# Designing a helical minibinder against Hfx-Cass5

This site on the integron cassette protein Hfx-Cass5 poses a mixed chemical problem. Much of it is loop, with exposed backbone groups, and its small nonpolar patches lie among both acidic and basic side chains. A binder has to fit that uneven surface while compensating for the water it strips from polar groups.

Target sequence: MLDSFTLTRIGAIMNGYIAQKVPPELRVSVRLTYDISRDELILAEERPSACRYVWDKVNIARFCWSEEGWRVYAPSSEDKSWICVDVIQPSMDFEAQLEQVERDSLGIFWPE

Starting binder, a three-helix design of 78 residues: ETRARKNRRLRRAARYRAYFYIDNSEGEVEADEFRRFLRALVKKNGFDPAETAEFVEKLVELEMAFIRRMLAERRALQ

Predicted complex (target, then binder):
Amino acid sequence: MLDSFTLTRIGAIMNGYIAQKVPPELRVSVRLTYDISRDELILAEERPSACRYVWDKVNIARFCWSEEGWRVYAPSSEDKSWICVDVIQPSMDFEAQLEQVERDSLGIFWPE
Amino acid sequence: ETRARKNRRLRRAARYRAYFYIDNSEGEVEADEFRRFLRALVKKNGFDPAETAEFVEKLVELEMAFIRRMLAERRALQ
């Protein structure tokens, strides 16, 4: 269970990360968003779909908090379920887990 | 791997720009305009233009095809 101070700090980290990733001039057409709760954060990308004026929202990563720390999940290519990324060990350091998603060494988070 | 990371950064920026064209284009999208965007990004980030030239051309080809497919699909849905 995350307390409010930690949630505020995580929000600040995510806002800074998002601001670095999408140039201001492109933000009318591409957004990185996140939804945070007491025990998880879901990062997603919103972008234009083939249907004009309809936006696709595509999940990038799910960060789950437990006594062992932050565990990272990737979206399943087959459905809307989540796959635990075993090579990313749980960590109390949220910024380290976010960096693992940014590097995306296995190519499993960011859509092609 | 520095090259791989540079390529991923260029690729993501290329796709984001492609979405911008899809959302804001009412007519033809010029490959030369897209290429100019990518070349400017290479210079802005201090990447070596000679080392990135082949990758930039590959990105232009791939993203122009993506843009054209998406715009054609949108037109068919109207």

All structures and binding effects described here are computed, and would take experiments to confirm. Each variant is built on the parent, meaning the best design so far, and is compared with it.

## The middle of helix 1 and the end of helix 3

The first variant is R15P/Y19N, with both swaps in helix 1. In the parent, binder Arg15 hydrogen-bonds to the backbone of target Glu112, and binder Tyr19 rests against target Val30, Arg47 and Pro48. In terms of predicted binding, the pair is a large step backward, and no reliable bound arrangement emerges. Proline probably disturbs the helix, and asparagine cannot cover the surface that a ring does, but their effects cannot be separated.

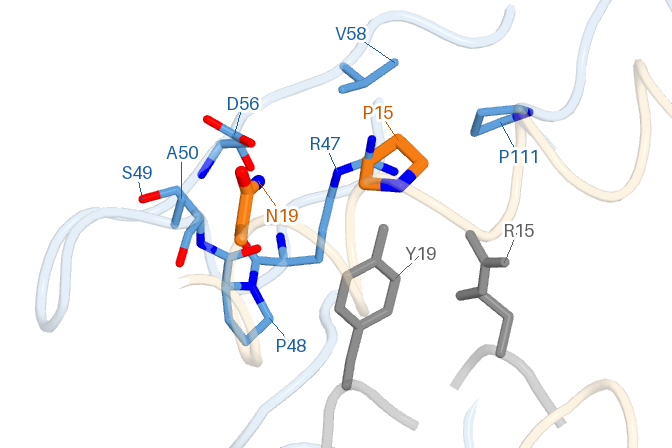
R15P/Y19N is overlaid on the parent's pose near target Arg47, Pro48 and Pro111, with old side chains in gray, new ones in orange and target residues in blue. Only one of the repeated predictions is pictured each time, with dashes for its possible hydrogen bonds; the text goes by what most predictions agree on, which may be fewer bonds.

F20V/R74E alters helices 1 and 3. Binder Phe20 lies against target Leu26, Val28 and Ser29, while binder Arg74 hydrogen-bonds to the backbone of target Ser49, touches Ala50 and sits near the like-charged Arg52. With these swaps present, the binder's hold is expected to loosen sharply. The complex is too uncertain to show new contacts, and either the lost ring or the lost hydrogen bond could be responsible.

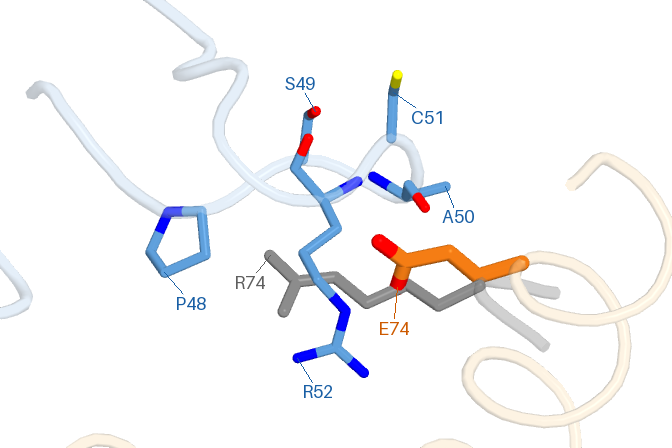
R74E is overlaid on the parent's pose beside target Ser49, Ala50 and Arg52.

R12M replaces a helix 1 arginine that forms a salt bridge with target Glu102 and leans on Trp110, close to the positive charge of Lys21. According to the prediction, this swap makes the binder far worse at holding the target, with no dependable placement. Methionine keeps a long, flexible chain, so the arginine's charged tip seems to be worth more than any repulsion from Lys21 costs.

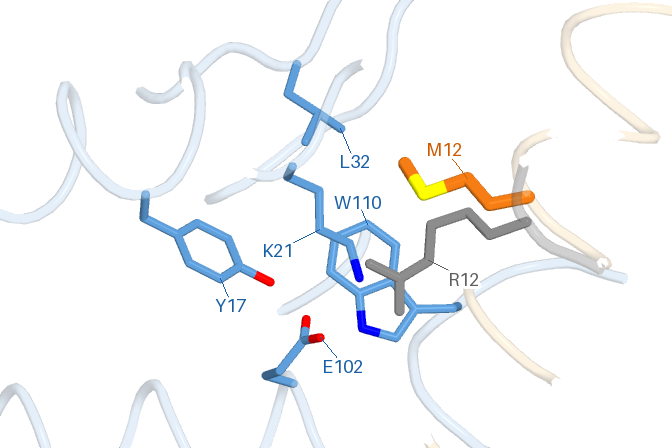
R12M is shown with target Lys21, Glu102 and Trp110.

D23F changes a helix 1 aspartate that hydrogen-bonds to target Ser29 and touches Pro48. If this swap goes ahead, the parent is predicted to be roughly matched as a binder. The new ring meets target Val28, Ser29, Pro48 and Trp55. Hydrogen bonds appear between the backbone of binder Phe20 and target Ser29, and between binder Arg74 and the backbone of target Ala50, but binder positions 23 and 24 lose theirs to Ser29. Gains and losses apparently cancel, and the swap is not kept.

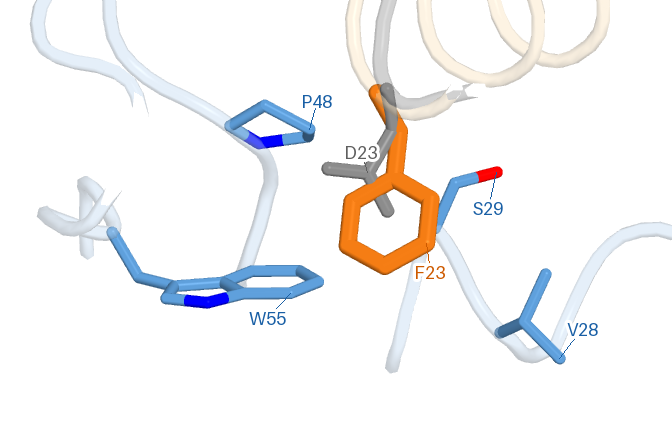
D23F is shown with target Val28, Ser29, Pro48 and Trp55.

R11K/R74I replaces binder Arg11, which forms a salt bridge from helix 1 to target Glu112, and binder Arg74, the partner of the target's Ser49 backbone. In modelled binding, the variant falls far behind the parent, and its position on the target is unresolved. Lysine preserves a charge whereas isoleucine has no side-chain hydrogen-bond donor, which casts suspicion on position 74 without clearing position 11.

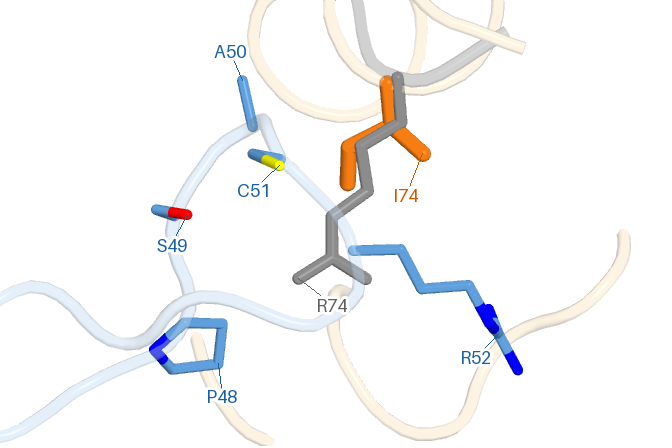
R74I is shown beside the target loop from Pro48 to Arg52.

R12Y/R74E exchanges the binder arginine that meets target Glu102 and Trp110, along with the one that meets Ser49 and Ala50. Provided both swaps are present, the predicted hold weakens greatly, leaving no trustworthy complex. Tyrosine might seem suited to Trp110, and glutamate to target Arg52, but any such benefit appears too small to replace the arginines' polar contacts.

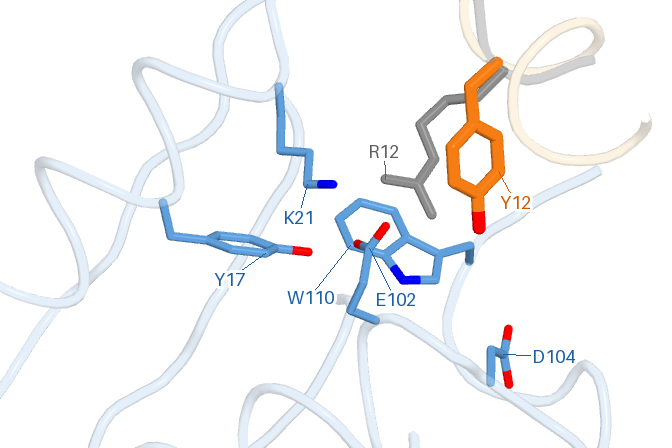
R12Y is overlaid on the parent's pose near target Lys21, Glu102 and Trp110.

R74Y alone changes the binder residue facing target Ser49, Ala50 and Arg52. The prediction has it making the binder much worse at holding the target, and gives no clear docking position. Here the loss belongs to position 74. A plausible reason is that a rigid ring cannot reach the Ser49 backbone as the flexible arginine does.

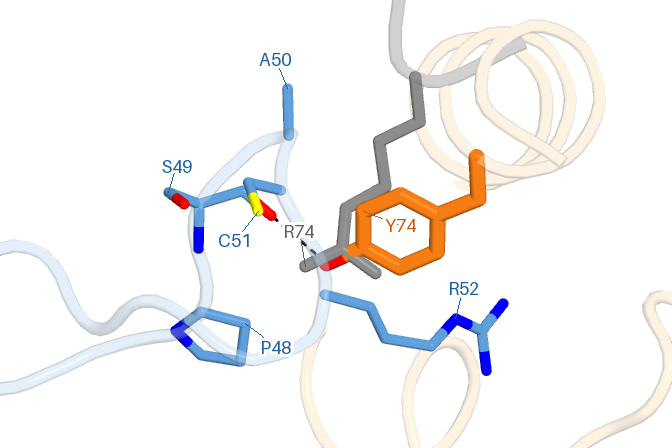
R74Y is shown with target Ser49, Ala50 and Arg52.

## The start of helix 1 and the aromatic contacts

R8Q/R11W falls early in helix 1, where binder Arg8 hydrogen-bonds to the backbone of target Arg103 and binder Arg11 pairs with target Glu112. If these swaps go ahead, the parent is expected to remain by far the better binder. The variant cannot be placed with confidence. Shorter reach at position 8 may matter, as may added bulk and lost charge at position 11.

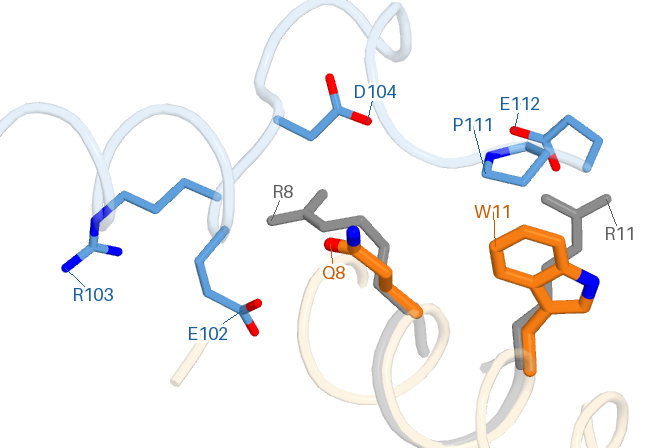
R8Q/R11W is overlaid on the parent's pose near target Arg103, Asp104 and Glu112.

F20A/R74Y removes the binder ring that covers target Leu26, Val28 and Ser29, and replaces the arginine bonded to target Ser49. For predicted binding this is a major step backward, again without a credible bound structure. Because R74Y is so damaging alone, the result says little about alanine at position 20.

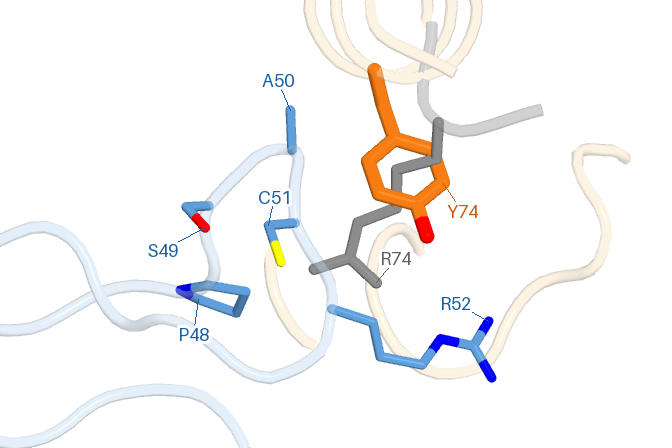
R74Y is shown against target residues Pro48 through Arg52.

R5E reverses a charge near the binder's N-terminus. Binder Arg5 forms a salt bridge with target Glu99 but also lies close to target Arg103. With this swap present, the binder's hold is predicted to tighten. Glu5 settles against Arg103 in a salt bridge and hydrogen-bonds to target Ser105. Binder Arg8 moves its hydrogen bond from the backbone of Arg103 to that of Ser105 and gains contact with target Gly107. Turning a repulsion into an attraction probably explains the gain, and this variant becomes the parent.

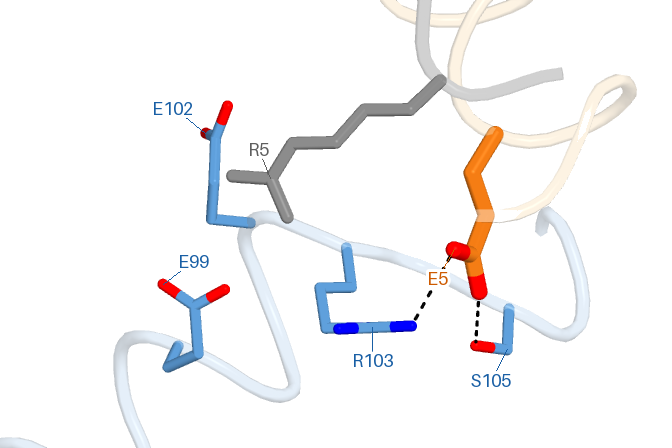
R5E is shown with target Glu99, Arg103 and Ser105.

A13L/Y16W enlarges two helix 1 side chains. Binder Ala13 has no consistent target contact, while binder Tyr16 touches target Val30 and hydrogen-bonds to Glu45. According to the prediction, the pair makes the binder better at holding the target. Leu13 reaches target Pro23, and Trp16 keeps the tyrosine's contacts while extending to target Lys21, Val22, Pro23 and Leu32. Binder Arg17 now meets target Leu26, binder Tyr19 hydrogen-bonds to target Arg47, and binder Arg12 is no longer close to Lys21. Burying more nonpolar surface while preserving the Glu45 bond is the likely benefit, though neither swap can be credited alone. Both are carried forward.

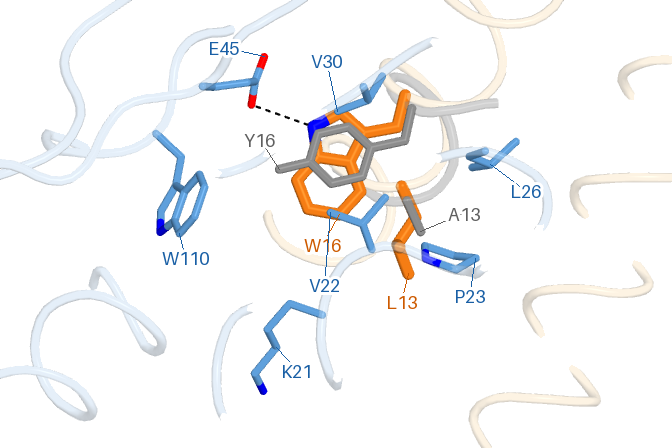
A13L/Y16W is shown with target Lys21, Val22, Pro23, Val30 and Glu45.

Y19A/E73N shortens binder Tyr19, which lies across target Val30, Arg47 and Pro48, and binder Glu73, which touches target Ala50 from helix 3. If the pair goes ahead, the parent is computed to be the better binder. Ala19 retains only Pro48, Asn73 scarcely reaches Ala50, and binder Arg15 ends up near the like-charged target Arg47. Losing the tyrosine's ring and hydrogen bond is a likely cause, although E73N may contribute.

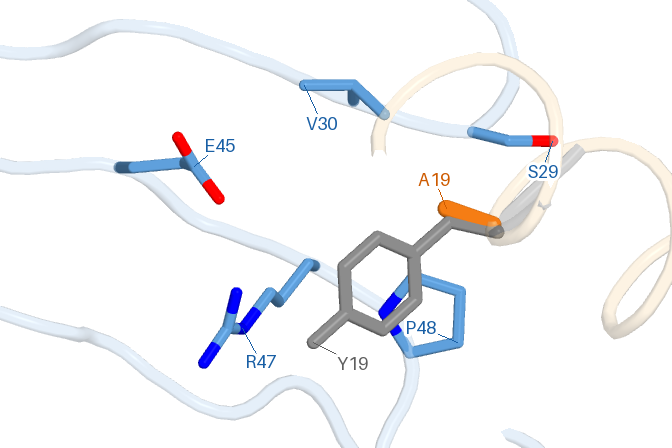
Y19A is shown with target Val30, Arg47 and Pro48.

## The flanks of helix 1 and the neighboring surface

R15W/R17Q replaces binder Arg15, bonded to the backbone of target Glu112, and binder Arg17, which rests on target Leu26. In terms of predicted binding, the variant is a long way behind the parent, with no well-defined complex. Tryptophan may fit poorly at the target's C-terminus, or the loss of positive charge may matter, but there are no contacts to settle the question.

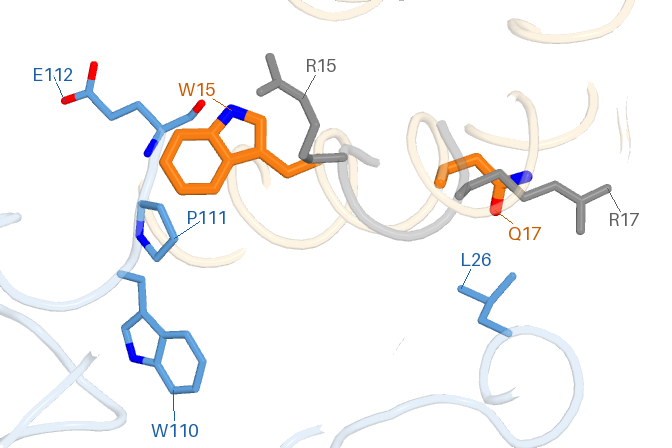
R15W/R17Q is overlaid on the parent's pose near target Leu26, Pro111 and Glu112.

Y21F/N24M changes binder Tyr21, which has no lasting contact with the target, and binder Asn24, which hydrogen-bonds to target Ser29. Provided these swaps are present, the modelled hold stays about the same. Phe21 remains out of contact, Met24 only grazes target Val28 and Ser29, and binder Tyr19 loses touch with target Val30. The Asn24 hydrogen bond thus appears dispensable. The parent is retained.

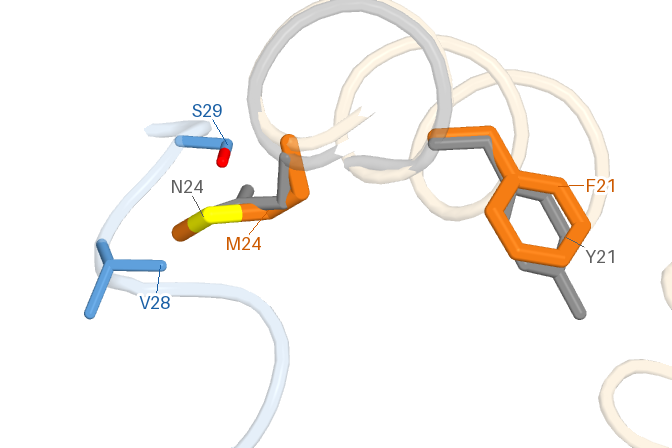
Y21F/N24M is shown with target Val28 and Ser29.

R15E/R17K returns to the binder arginines beside target Glu112 and Leu26. By the prediction, these swaps leave the binder worse at holding the target. Lys17 still lies on Leu26, but Glu15 makes only glancing contact with target Pro111 and Glu112. Binder Arg11 gains contact with Glu112, and binder Tyr19 loses target Val30. Position 15 is the likelier cause, since glutamate gives up the backbone hydrogen bond and brings negative charge toward an acidic chain end.

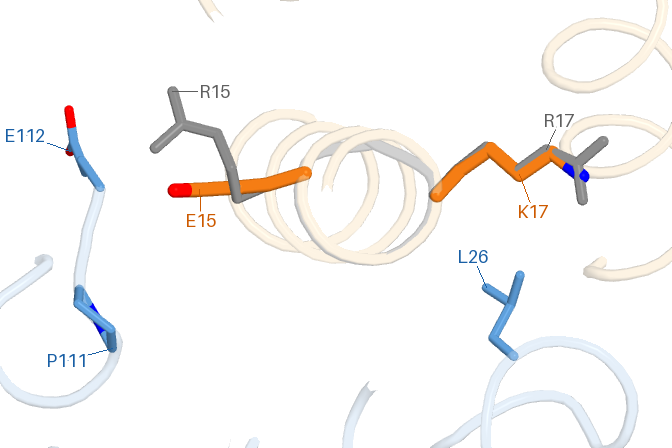
R15E/R17K is shown with target Leu26, Pro111 and Glu112.

R17A/N24Q trims the binder arginine lying on target Leu26 and lengthens the asparagine bonded to target Ser29. If both go ahead, the parent is predicted to be outperformed. Ala17 only brushes Leu26, and Gln24 hardly meets Val28 and Ser29. Helix 2, however, now engages, with binder Phe37 against target Leu26 and binder Leu41 against target Pro23 and Glu25. Binder Trp16 and Tyr19 lose target Leu32 and Val30, respectively. Removing the long arginine may let helix 2 approach, though no variant isolates that swap. This design becomes the parent.

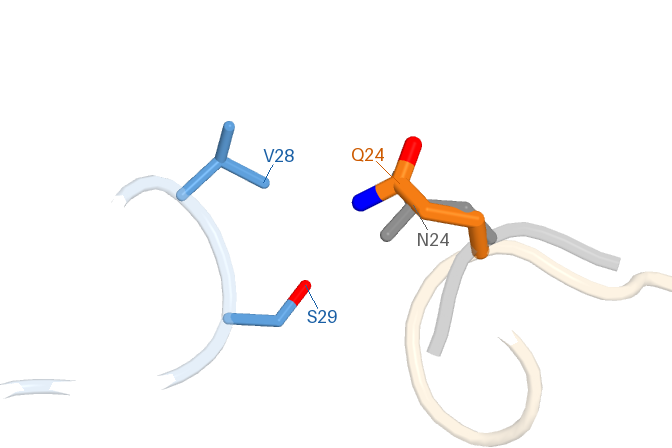
N24Q is shown with target Val28 and Ser29.

R12E/L41I reverses the charge of binder Arg12, which meets target Glu102 and Trp110, and reshapes binder Leu41, which meets target Pro23 and Glu25. In computed binding, this is a large step backward. Neither new residue keeps a steady target contact. Binder Glu5 no longer rests on target Ser105, binder Arg8 loses its bond to that residue's backbone, and binder Arg74 leaves target Ala50. Repulsion from Glu102 would fit the other results at position 12, although L41I may add to the loss.

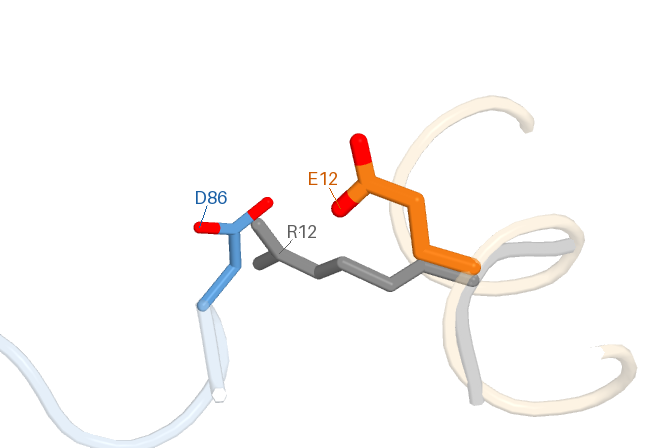
R12E is shown with target Asp86, with the parent overlaid on the variant's pose.

## The interface as a whole

The best design overall carries R5E/A13L/Y16W/R17A/N24Q. It is predicted to bind far better than the starting design, and its interface is modelled with confidence.

Final sequence: ETRAEKNRRLRRLARWAAYFYIDQSEGEVEADEFRRFLRALVKKNGFDPAETAEFVEKLVELEMAFIRRMLAERRALQ

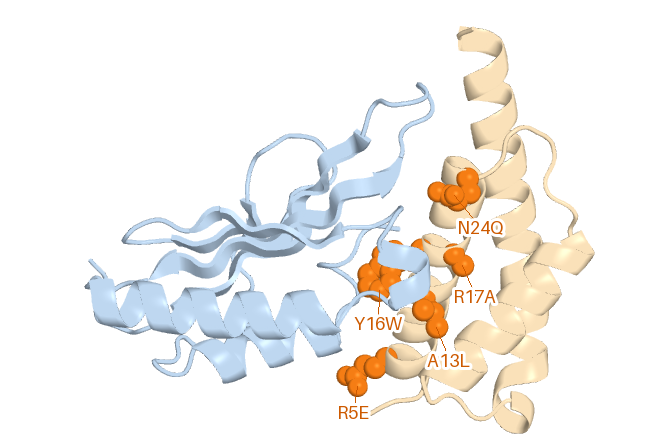
The final complex is shown with the target in pale blue, the binder in pale orange and the side chains that differ from the start as orange spheres.

The predictions favor a nonpolar center on helix 1. Binder Leu13 and Trp16 cover the region around target Pro23, with the tryptophan also bonding to Glu45, while the rings of binder Tyr19 and Phe20 lie against target Arg47 and Leu26, respectively. Variants that shrink either ring fare worse, though each carries a second swap. A small residue at binder position 17 accompanies added contact from helix 2, where Phe37 and Leu41 extend the nonpolar surface, Asn45 touches target Pro23 and Lys44 pairs with target Glu25.

Around that center, the predictions favor specific charged side chains on the binder: glutamate at position 5 for target Arg103, arginine at 12 for Glu102 and Trp110, and arginine at 74 for the Ser49 backbone. Single swaps support each choice. Binder Arg8, Arg11 and Arg15 are reasonable to keep, but the evidence comes from paired swaps, and of these only Arg8 has a steady contact in the final complex. Positions 21, 23 and 24 appear tolerant of the changes tried.

The predictions disfavor removing a binder arginine merely because a like charge is nearby. Reversal helps at position 5, where glutamate finds new partners, but every variant that replaces Arg12 or Arg74 is predicted to bind far worse.